# Tuning a helical minibinder against an HPt domain

The target is an HPt domain-containing protein from Gammaproteobacteria, possibly one domain of a longer chain, and the binder is a 90-residue helical miniprotein.

Target sequence: MTNHVDRFQQALTVLAGHGHIKQRLIKAYEDHLDDIDEDELPIAMKQAYADLRQSMHQVTPLNGETPVCASVRKMSPEDACECASHVVVIFGELSRLRDDLAAGLPRSDDDPARVPPFLIKSV

Starting binder: SAALRFFETALEEFLRAIRAAERRGDEEEVRELARIFSVLLSDSFSAFEDEEEEEEMEEFLRRMAQDPETRPFAEAFLRHLEEVRRRRRQ

Co-folded model of the target and the binder:
């Protein structure tokens, strides 16, 4: 069983950390996502991961930097947001699949969707 | 815009994941996901340096406020957006 949903969640934890968005994206990808075997991802997510990987390795590094650092440094803010969106999309699909397997199949809750308490008070 | 798409995506995915964790009774996962999403949201509002993107986000949130299931969530974020704007005007 793969723990790839946990990797993407850890990457999002880094993205939700301190520092400039590009630095957080570099660390998130390098620390958690760079070594994922694409064959272990759902078919629906393979293209999204491949696109992310291509963006993260597009630029030849300079001055001892990593390829990911070089590539993210050259991104527009818009490109960086797109990469972050890919991380979230893949996280969501992996989370759905893990939840579906644990439950046996998708289902409606008996309890209507509620806004989590943190969204009412902590925002 | 890429920032708006990121917010919409994160909102949809994190809300669903949080509700799933609540159904499982996994309180620690709920807290962790809520913390991650809350920080990502705050950074997104700070990253909206383009007034046009900020207006698109507000429009999206107002549409969500019309749906009873997402209204409390959307209103909380609209209050946060107004707070960010107020700080910029000072």
């Amino acid at each position: 069983m793969t723990n790839h949903v946990d990797r993407f969640q850890q990457a999002l934890t880094v993205l939700a950390g301190h520092g400039h968005i590009k630095q957080r994206l570099i660390k998130a990808y390098e620390d958690h996502l760079d070594d994922i075997d694409e064959d272990e991802l759902p078919i629906a997510m393979k293209q999204a991961y491949a696109d992310l990987r291509q963006s993260m390795h597009q630029v030849t590094p300079l001055n001892g930097e990593t390829p990911v650092c070089a590539s993210v440094r050259k991104m527009s803010p818009e490109d960086a947001c797109e990469c972050a969106s890919h991380v979230v999309v893949i996280f969501g699909e992996l989370s759905r699949l893990r939840d579906d397997l644990a439950a046996g199949l998708p289902r409606s809750d008996d309890d209507p969707a509620r806004v989590p308490p943190f969204l009412i008070k902590s925002v | 815009s890429a920032a708006l798409r990121f917010f919409e995506t994160a909102l949809e995915e994190f809300l669903r994941a949080i509700r799933a964790a609540e159904r499982r009774g996994d309180e620690e996962e709920v807290r962790e996901l809520a913390r991650i999403f809350s920080v990502l949201l705050s950074d997104s509002f700070s990253a909206f340096e383009d007034e046009e993107e900020e207006e698109e986000m507000e429009e999206f949130l107002r549409r969500m406020a019309q749906d009873p299931e997402t209204r409390p969530f959307a209103e909380a974020f609209l209050r946060h957006l107004e707070e960010v704007r107020r700080r910029r005007r000072q």

Every structure and every shift in binding described here is a computed prediction, unchecked by experiment.

The binder's first helix lays Phe6, Thr9 and Glu13 along the target helix bearing Val88, with salt bridges from binder Arg5 to target Glu82 and binder Arg24 to target Asp99. Its second helix sets Ile36, Val39 and Leu40 against the target's Leu12-to-Ala16 stretch, while its fourth meets the target's C-terminal tail.

Each mutant is built on, and compared with, the incumbent: the best design so far. Mutations always refer to the binder.

## 1. F14M

F14M is predicted to destabilize the complex. In the incumbent, binder Phe14 on helix 1 rests against target Leu12, whereas the mutant cannot be placed reliably. Methionine is also hydrophobic, but its flexible chain may be a poor substitute for a broad, rigid ring.

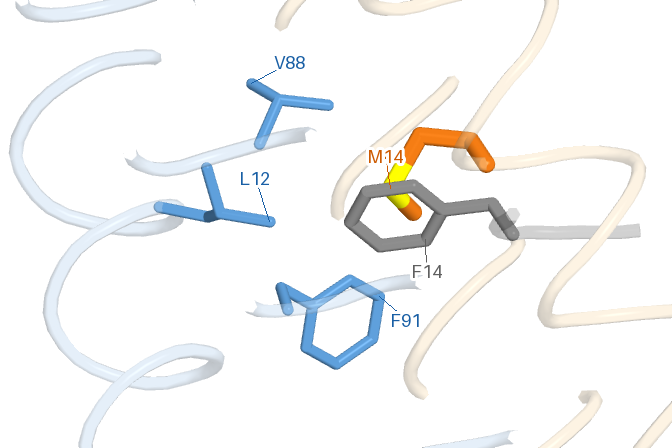
F14M near target Leu12, Val88 and Phe91, with the old side chain gray, the new one orange and target residues blue. Each close-up shows one of several predicted models, with close polar atoms joined by dashes; the text follows the consensus of the predictions, so the two can differ.

## 2. I36K + F37Y + P72L

Predicted affinity decreases sharply with I36K + F37Y + P72L, and the binding mode becomes uncertain. Binder Ile36 had covered target Leu12 and Thr13, binder Pro72 had met target Val115, and binder Phe37 had no consistent partner. A charge beside the target's leucine could be costly, though any of the three changes may contribute.

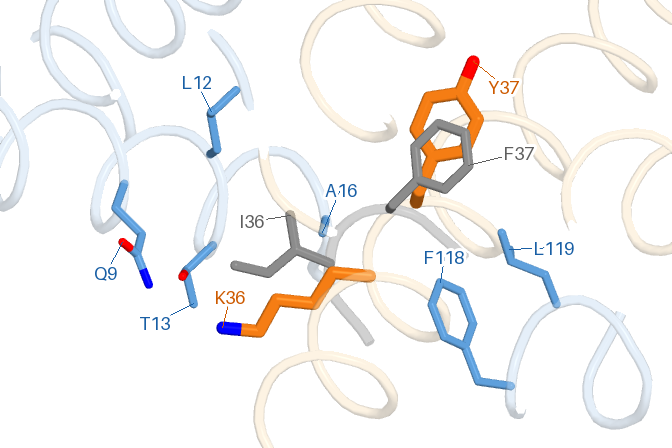
I36K and F37Y overlaid on the earlier pose, near target Leu12, Thr13, Phe118 and Leu119.

## 3. F6P + L33R

The F6P + L33R mutant is predicted to bind much more weakly, with no dependable pose. It gives up binder Phe6, which lay across target Ala84, Ser85 and Val88, and binder Leu33, which met target Phe91. Both changes are suspect: proline disrupts helices, and arginine brings charge to a nonpolar contact.

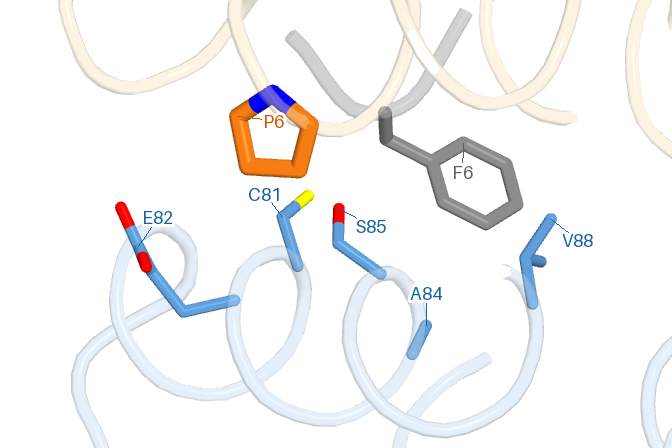
F6P overlaid on the earlier pose, beside target Ala84, Ser85 and Val88.

## 4. R5M + I36E

R5M + I36E is predicted to destabilize the complex severely, leaving its arrangement unresolved. Methionine cannot replace binder Arg5's salt bridge to target Glu82, and glutamate puts a charge where isoleucine met target Leu12 and Thr13. Both charges have now fared badly at binder position 36, although neither was tried alone.

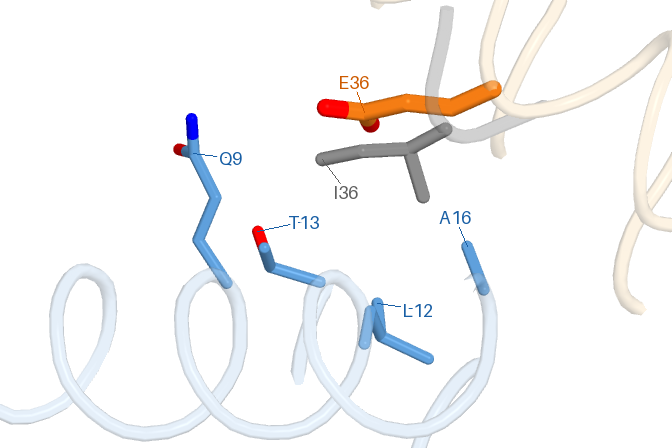
I36E overlaid on the earlier pose, near target Gln9, Leu12, Thr13 and Ala16.

## 5. A34M

A34M leaves predicted affinity essentially unchanged. Binder Ala34, on helix 2, sits against target Phe118; with methionine the binder shifts and this position has no lasting contact. The extra bulk seems to buy nothing, and the starting design remains the incumbent.

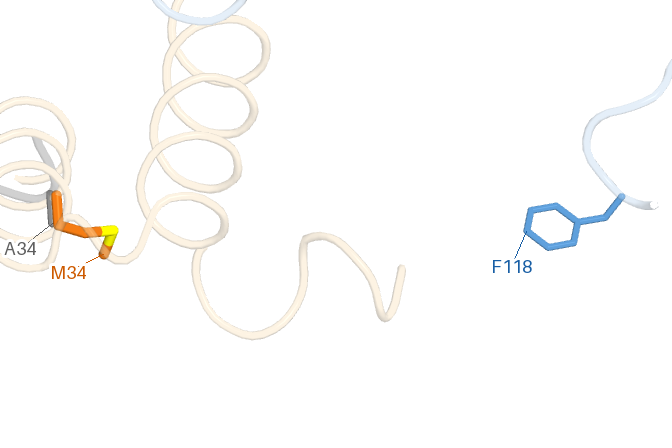
A34M with target Phe118.

## 6. L40M + F73M

With L40M + F73M, predicted affinity decreases and the pose is no longer well defined. Binder Leu40 had nestled against target Leu15 and Ala16, and binder Phe73 against target Leu119. Both replacements are nonpolar, which suggests that shape matters at one or both sites.

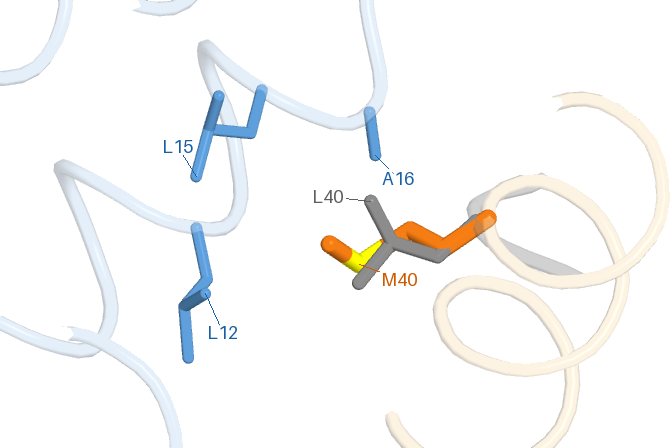
L40M overlaid on the earlier pose, near target Leu12, Leu15 and Ala16.

## 7. R5K + R16A

R5K + R16A is predicted to bind about as tightly as the incumbent and is not kept. Lysine fails to maintain binder Arg5's salt bridge with target Glu82, while alanine removes binder Arg16's contact with the like-charged target Arg96. A lost attraction and a relieved repulsion may cancel, or neither may matter much.

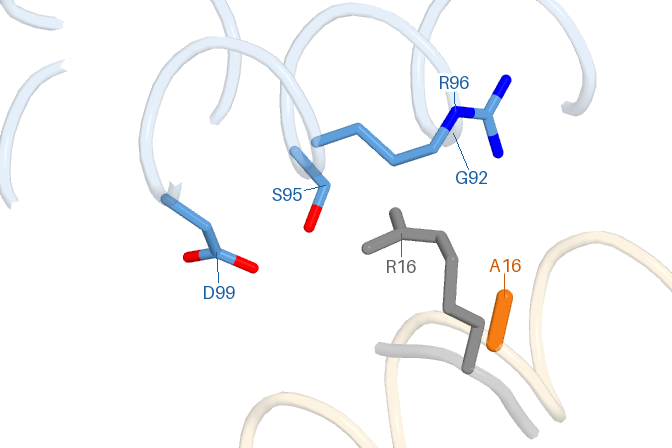
R16A near target Gly92, Ser95, Arg96 and Asp99.

## 8. A20R + V39K

A20R + V39K is predicted to stabilize the complex and becomes the incumbent. Binder Ala20 only grazed target Asp99. Arginine forms a salt bridge with it, hydrogen-bonds to target Ser95 and lies along target Arg96. The pose shifts, and binder Arg16 leaves that same target arginine.

Binder Lys39 keeps valine's contact with target Ala16. The new polar network is the likelier source of the gain, but the two mutations were not separated.

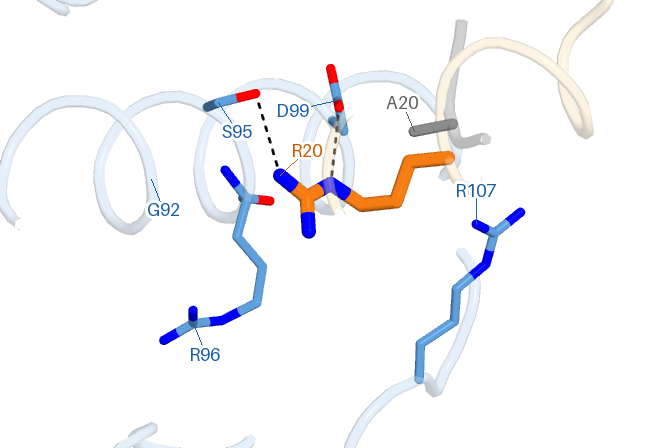
A20R near target Ser95, Arg96 and Asp99.

## 9. T9V + E29Q

Predicted affinity increases with T9V + E29Q, and both mutations are carried forward. Binder Val9 meets target Val88 as threonine did, with a methyl replacing the hydroxyl, plausibly a better match for a nonpolar neighbor. At binder position 29, a salt bridge to target Arg98 gives way to a hydrogen bond with target Gln9. Either change could be responsible.

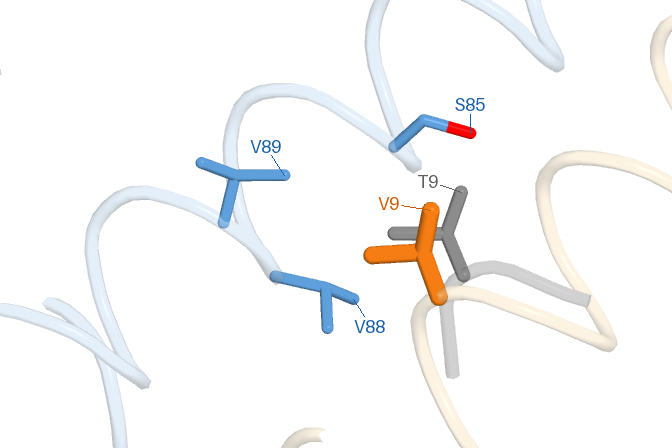
T9V near target Ser85, Val88 and Val89, with the old binder overlaid on the new pose.

## 10. V30I + I36S + F73L

V30I + I36S + F73L is predicted to bind far more weakly, and its placement is unreliable. Of the binder residues replaced, only Ile36 consistently touches the target in this incumbent, at Leu12 and Thr13. Small, polar serine would cover that patch poorly, making it the leading suspect.

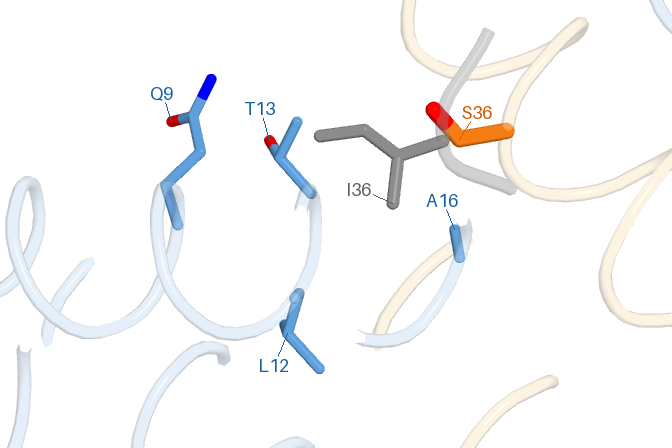
I36S overlaid on the earlier pose, near target Gln9, Leu12, Thr13 and Ala16.

## 11. V9A + E13M + F73L

Predicted affinity holds steady with V9A + E13M + F73L, so the incumbent stays. Binder Ala9 only brushes target Val88 and Val89, while binder Met13 keeps glutamate's contacts with target Val88 and Gly92. Binder position 73 remains disengaged. F73L being tolerated here adds to the suspicion on I36S in the previous mutant.

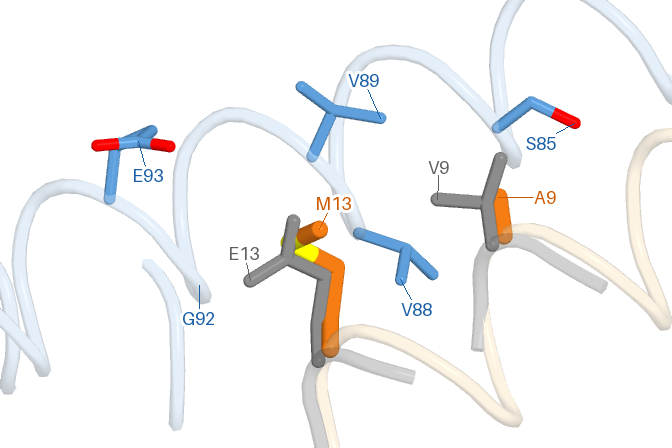
E13M and V9A near target Ser85, Val88, Val89 and Gly92.

## 12. E32V + L33A

E32V + L33A is predicted to destabilize the complex. Binder Glu32 only skimmed target Gln9 and Thr13, and valine still skims Gln9. Shortening binder Leu33, however, removes its contact with target Phe91, and the pose shifts. That lost hydrophobic contact is the more plausible cause.

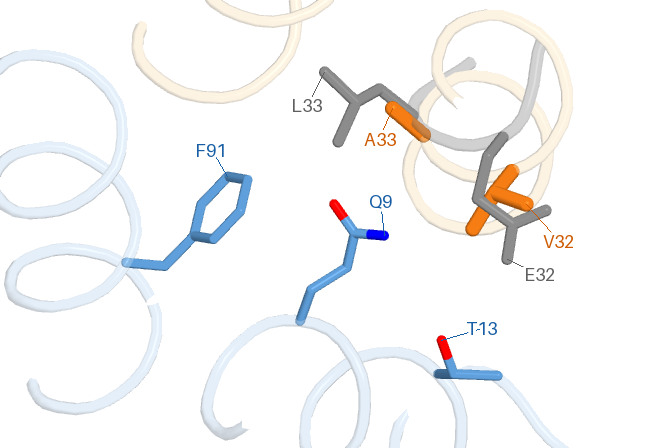
E32V and L33A near target Gln9, Thr13 and Phe91.

## 13. K39L + E69W

K39L + E69W makes no appreciable difference to predicted binding and is set aside. Leucine at binder position 39 meets target Ala16, as lysine and valine did, suggesting that several kinds of side chain will serve. Binder Trp69, in a loop, gains only a glancing contact with target Arg114.

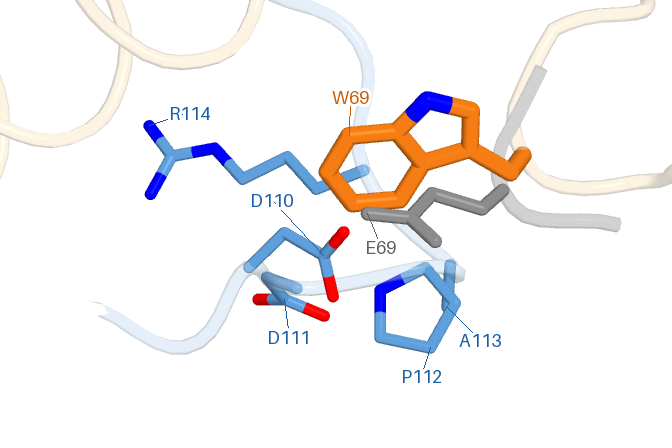
E69W beside the target segment from Asp110 to Arg114.

## 14. V9I

The V9I mutant is predicted to bind about as well as the incumbent. Isoleucine leans on target Val88 just as valine does, and its extra carbon finds no new partner. The binder keeps Val9.

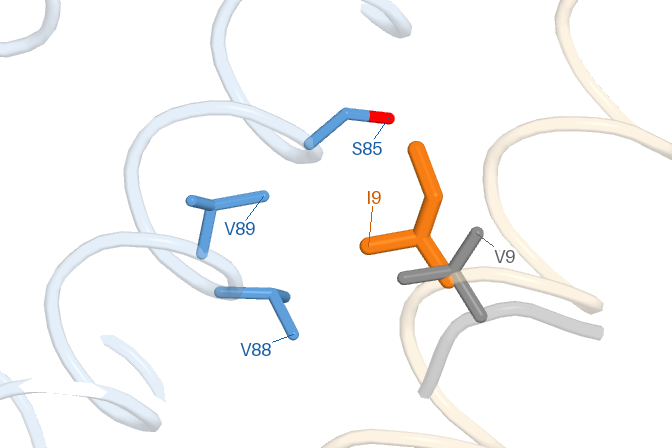
V9I near target Ser85, Val88 and Val89, with the old binder overlaid on the new pose.

## 15. E12R

E12R is predicted to bind more tightly and takes over as the incumbent. Neither residue at this helix 1 position makes a persistent contact with the target, so contacts do not explain the gain. Reversing a charge on this glutamate-rich binder might help its helix or its long-range electrostatics.

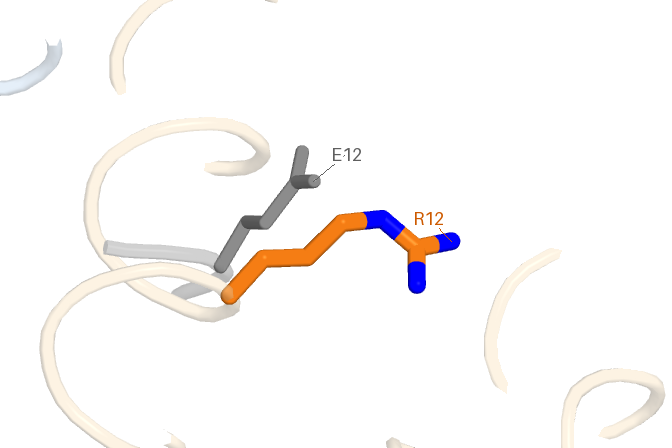
E12R with the old binder overlaid on the new pose and no target residue close enough to draw.

## 16. E22A + L41I + H80Y

Predicted affinity increases with E22A + L41I + H80Y, and all three are adopted. On the binder's fourth helix, Tyr80 reaches target Val123, which histidine did not hold, and binder Phe45 also gains contact with that valine. Binder positions 22 and 41 stay clear of the target. Aromatic cover for the target's last residue is a reasonable explanation, though no mutant isolates it.

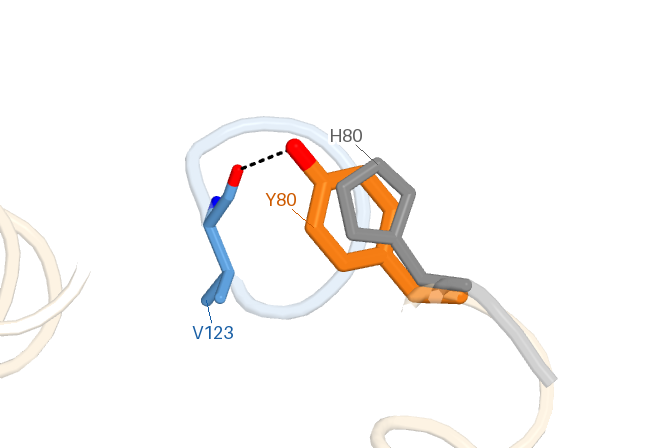
H80Y beside target Val123, with the old binder overlaid on the new pose.

## 17. F6W

F6W is predicted to bind more weakly. Tryptophan keeps phenylalanine's contacts with target Ala84, Ser85 and Val88 and adds target Cys81. Other new contacts appear, but binder Phe14 loses target Phe91, binder Leu40 loses target Leu15, and binder Phe45 loses target Val123. The larger ring seems to gain locally at the expense of the wider fit.

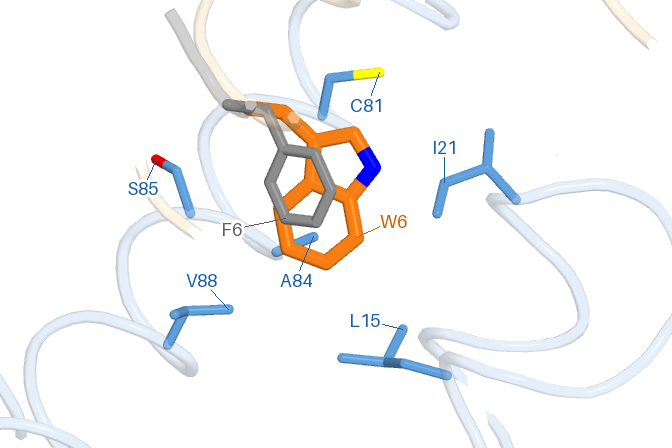
F6W near target Cys81, Ala84, Ser85 and Val88.

## 18. T70N + R89H

With T70N + R89H, predicted affinity decreases. Both positions lie on the binder's fourth helix, and neither engages the target consistently before or after. Binder Phe45 loses target Val123, hinting at an indirect effect, but the contacts offer no firm explanation.

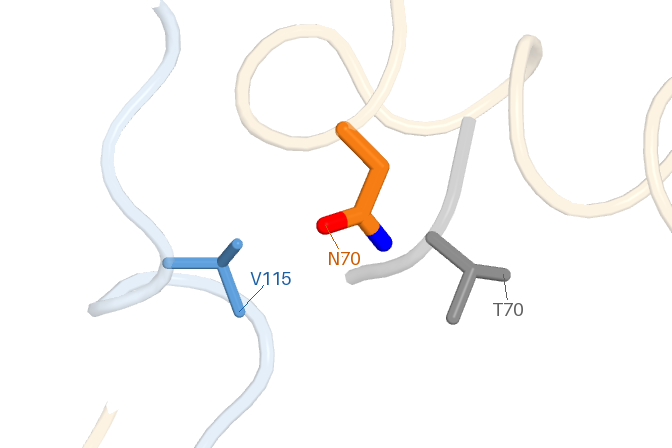
T70N near target Val115, with the old binder overlaid on the new pose.

## 19. E27A + L40A

E27A + L40A is predicted to destabilize the complex greatly. Binder position 27 has no regular target partner, while binder Ala40 keeps target Ala16 but no longer reaches Leu15. The pose shifts and, despite some new contacts, binder Ala34, Phe45 and Phe73 lose the target's tail at Phe118, Val123 and Leu119, respectively. Leucine at position 40 probably helps seat the whole binder.

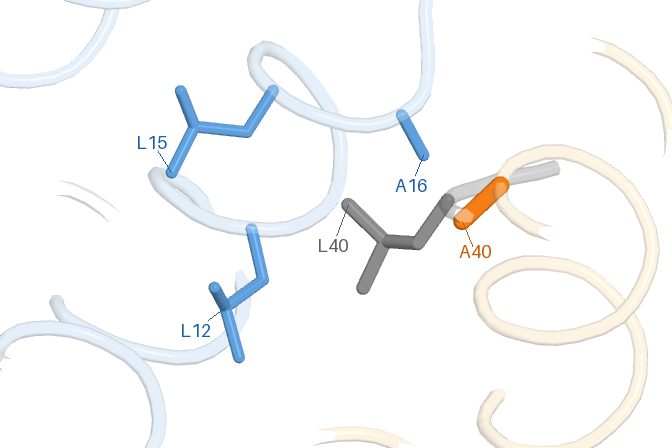
L40A near target Leu12, Leu15 and Ala16.

## What this target wants

The best design is mutant 16, carrying T9V + E12R + A20R + E22A + E29Q + V39K + L41I + H80Y. It is predicted to bind far more tightly than the starting design, with a confidently modelled interface.

Final binder: SAALRFFEVALREFLRAIRRAARRGDEEQVRELARIFSKLISDSFSAFEDEEEEEEMEEFLRRMAQDPETRPFAEAFLRYLEEVRRRRRQ

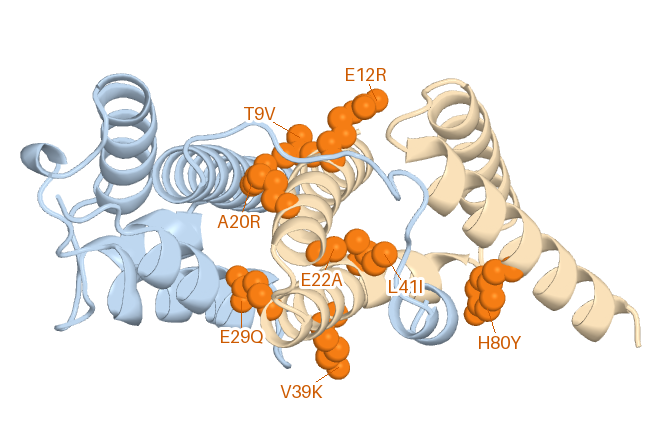
The final complex, with the target pale blue, the binder pale orange and side chains that differ from the start as orange spheres.

The predictions favor a closely fitted hydrophobic center. That means phenylalanine at binder position 6 against target Ala84, Ser85 and Val88, and at position 14 against target Leu12 and Phe91. It also means branched aliphatic residues on helix 2: Leu33 at target Phe91, Ile36 at target Leu12 and Thr13, and Leu40 at target Leu15 and Ala16. The evidence for these three comes from combined mutations.

Around that center, the favored designs offer binder Arg20 to target Ser95 and Asp99, binder Gln29 to target Gln9, and binder Phe45 and Tyr80 to target Val123. Arginine is also favored at binder position 12, for reasons that remain unclear. Binder position 9 takes valine or isoleucine, and positions 13 and 39 appear tolerant.

The predictions argue against charged or small residues at binder positions 33 and 36, methionine at 14, methionine or alanine at 40, and proline or tryptophan at 6. At the center, both size and shape appear to matter, and extra bulk is no guarantee of a better fit.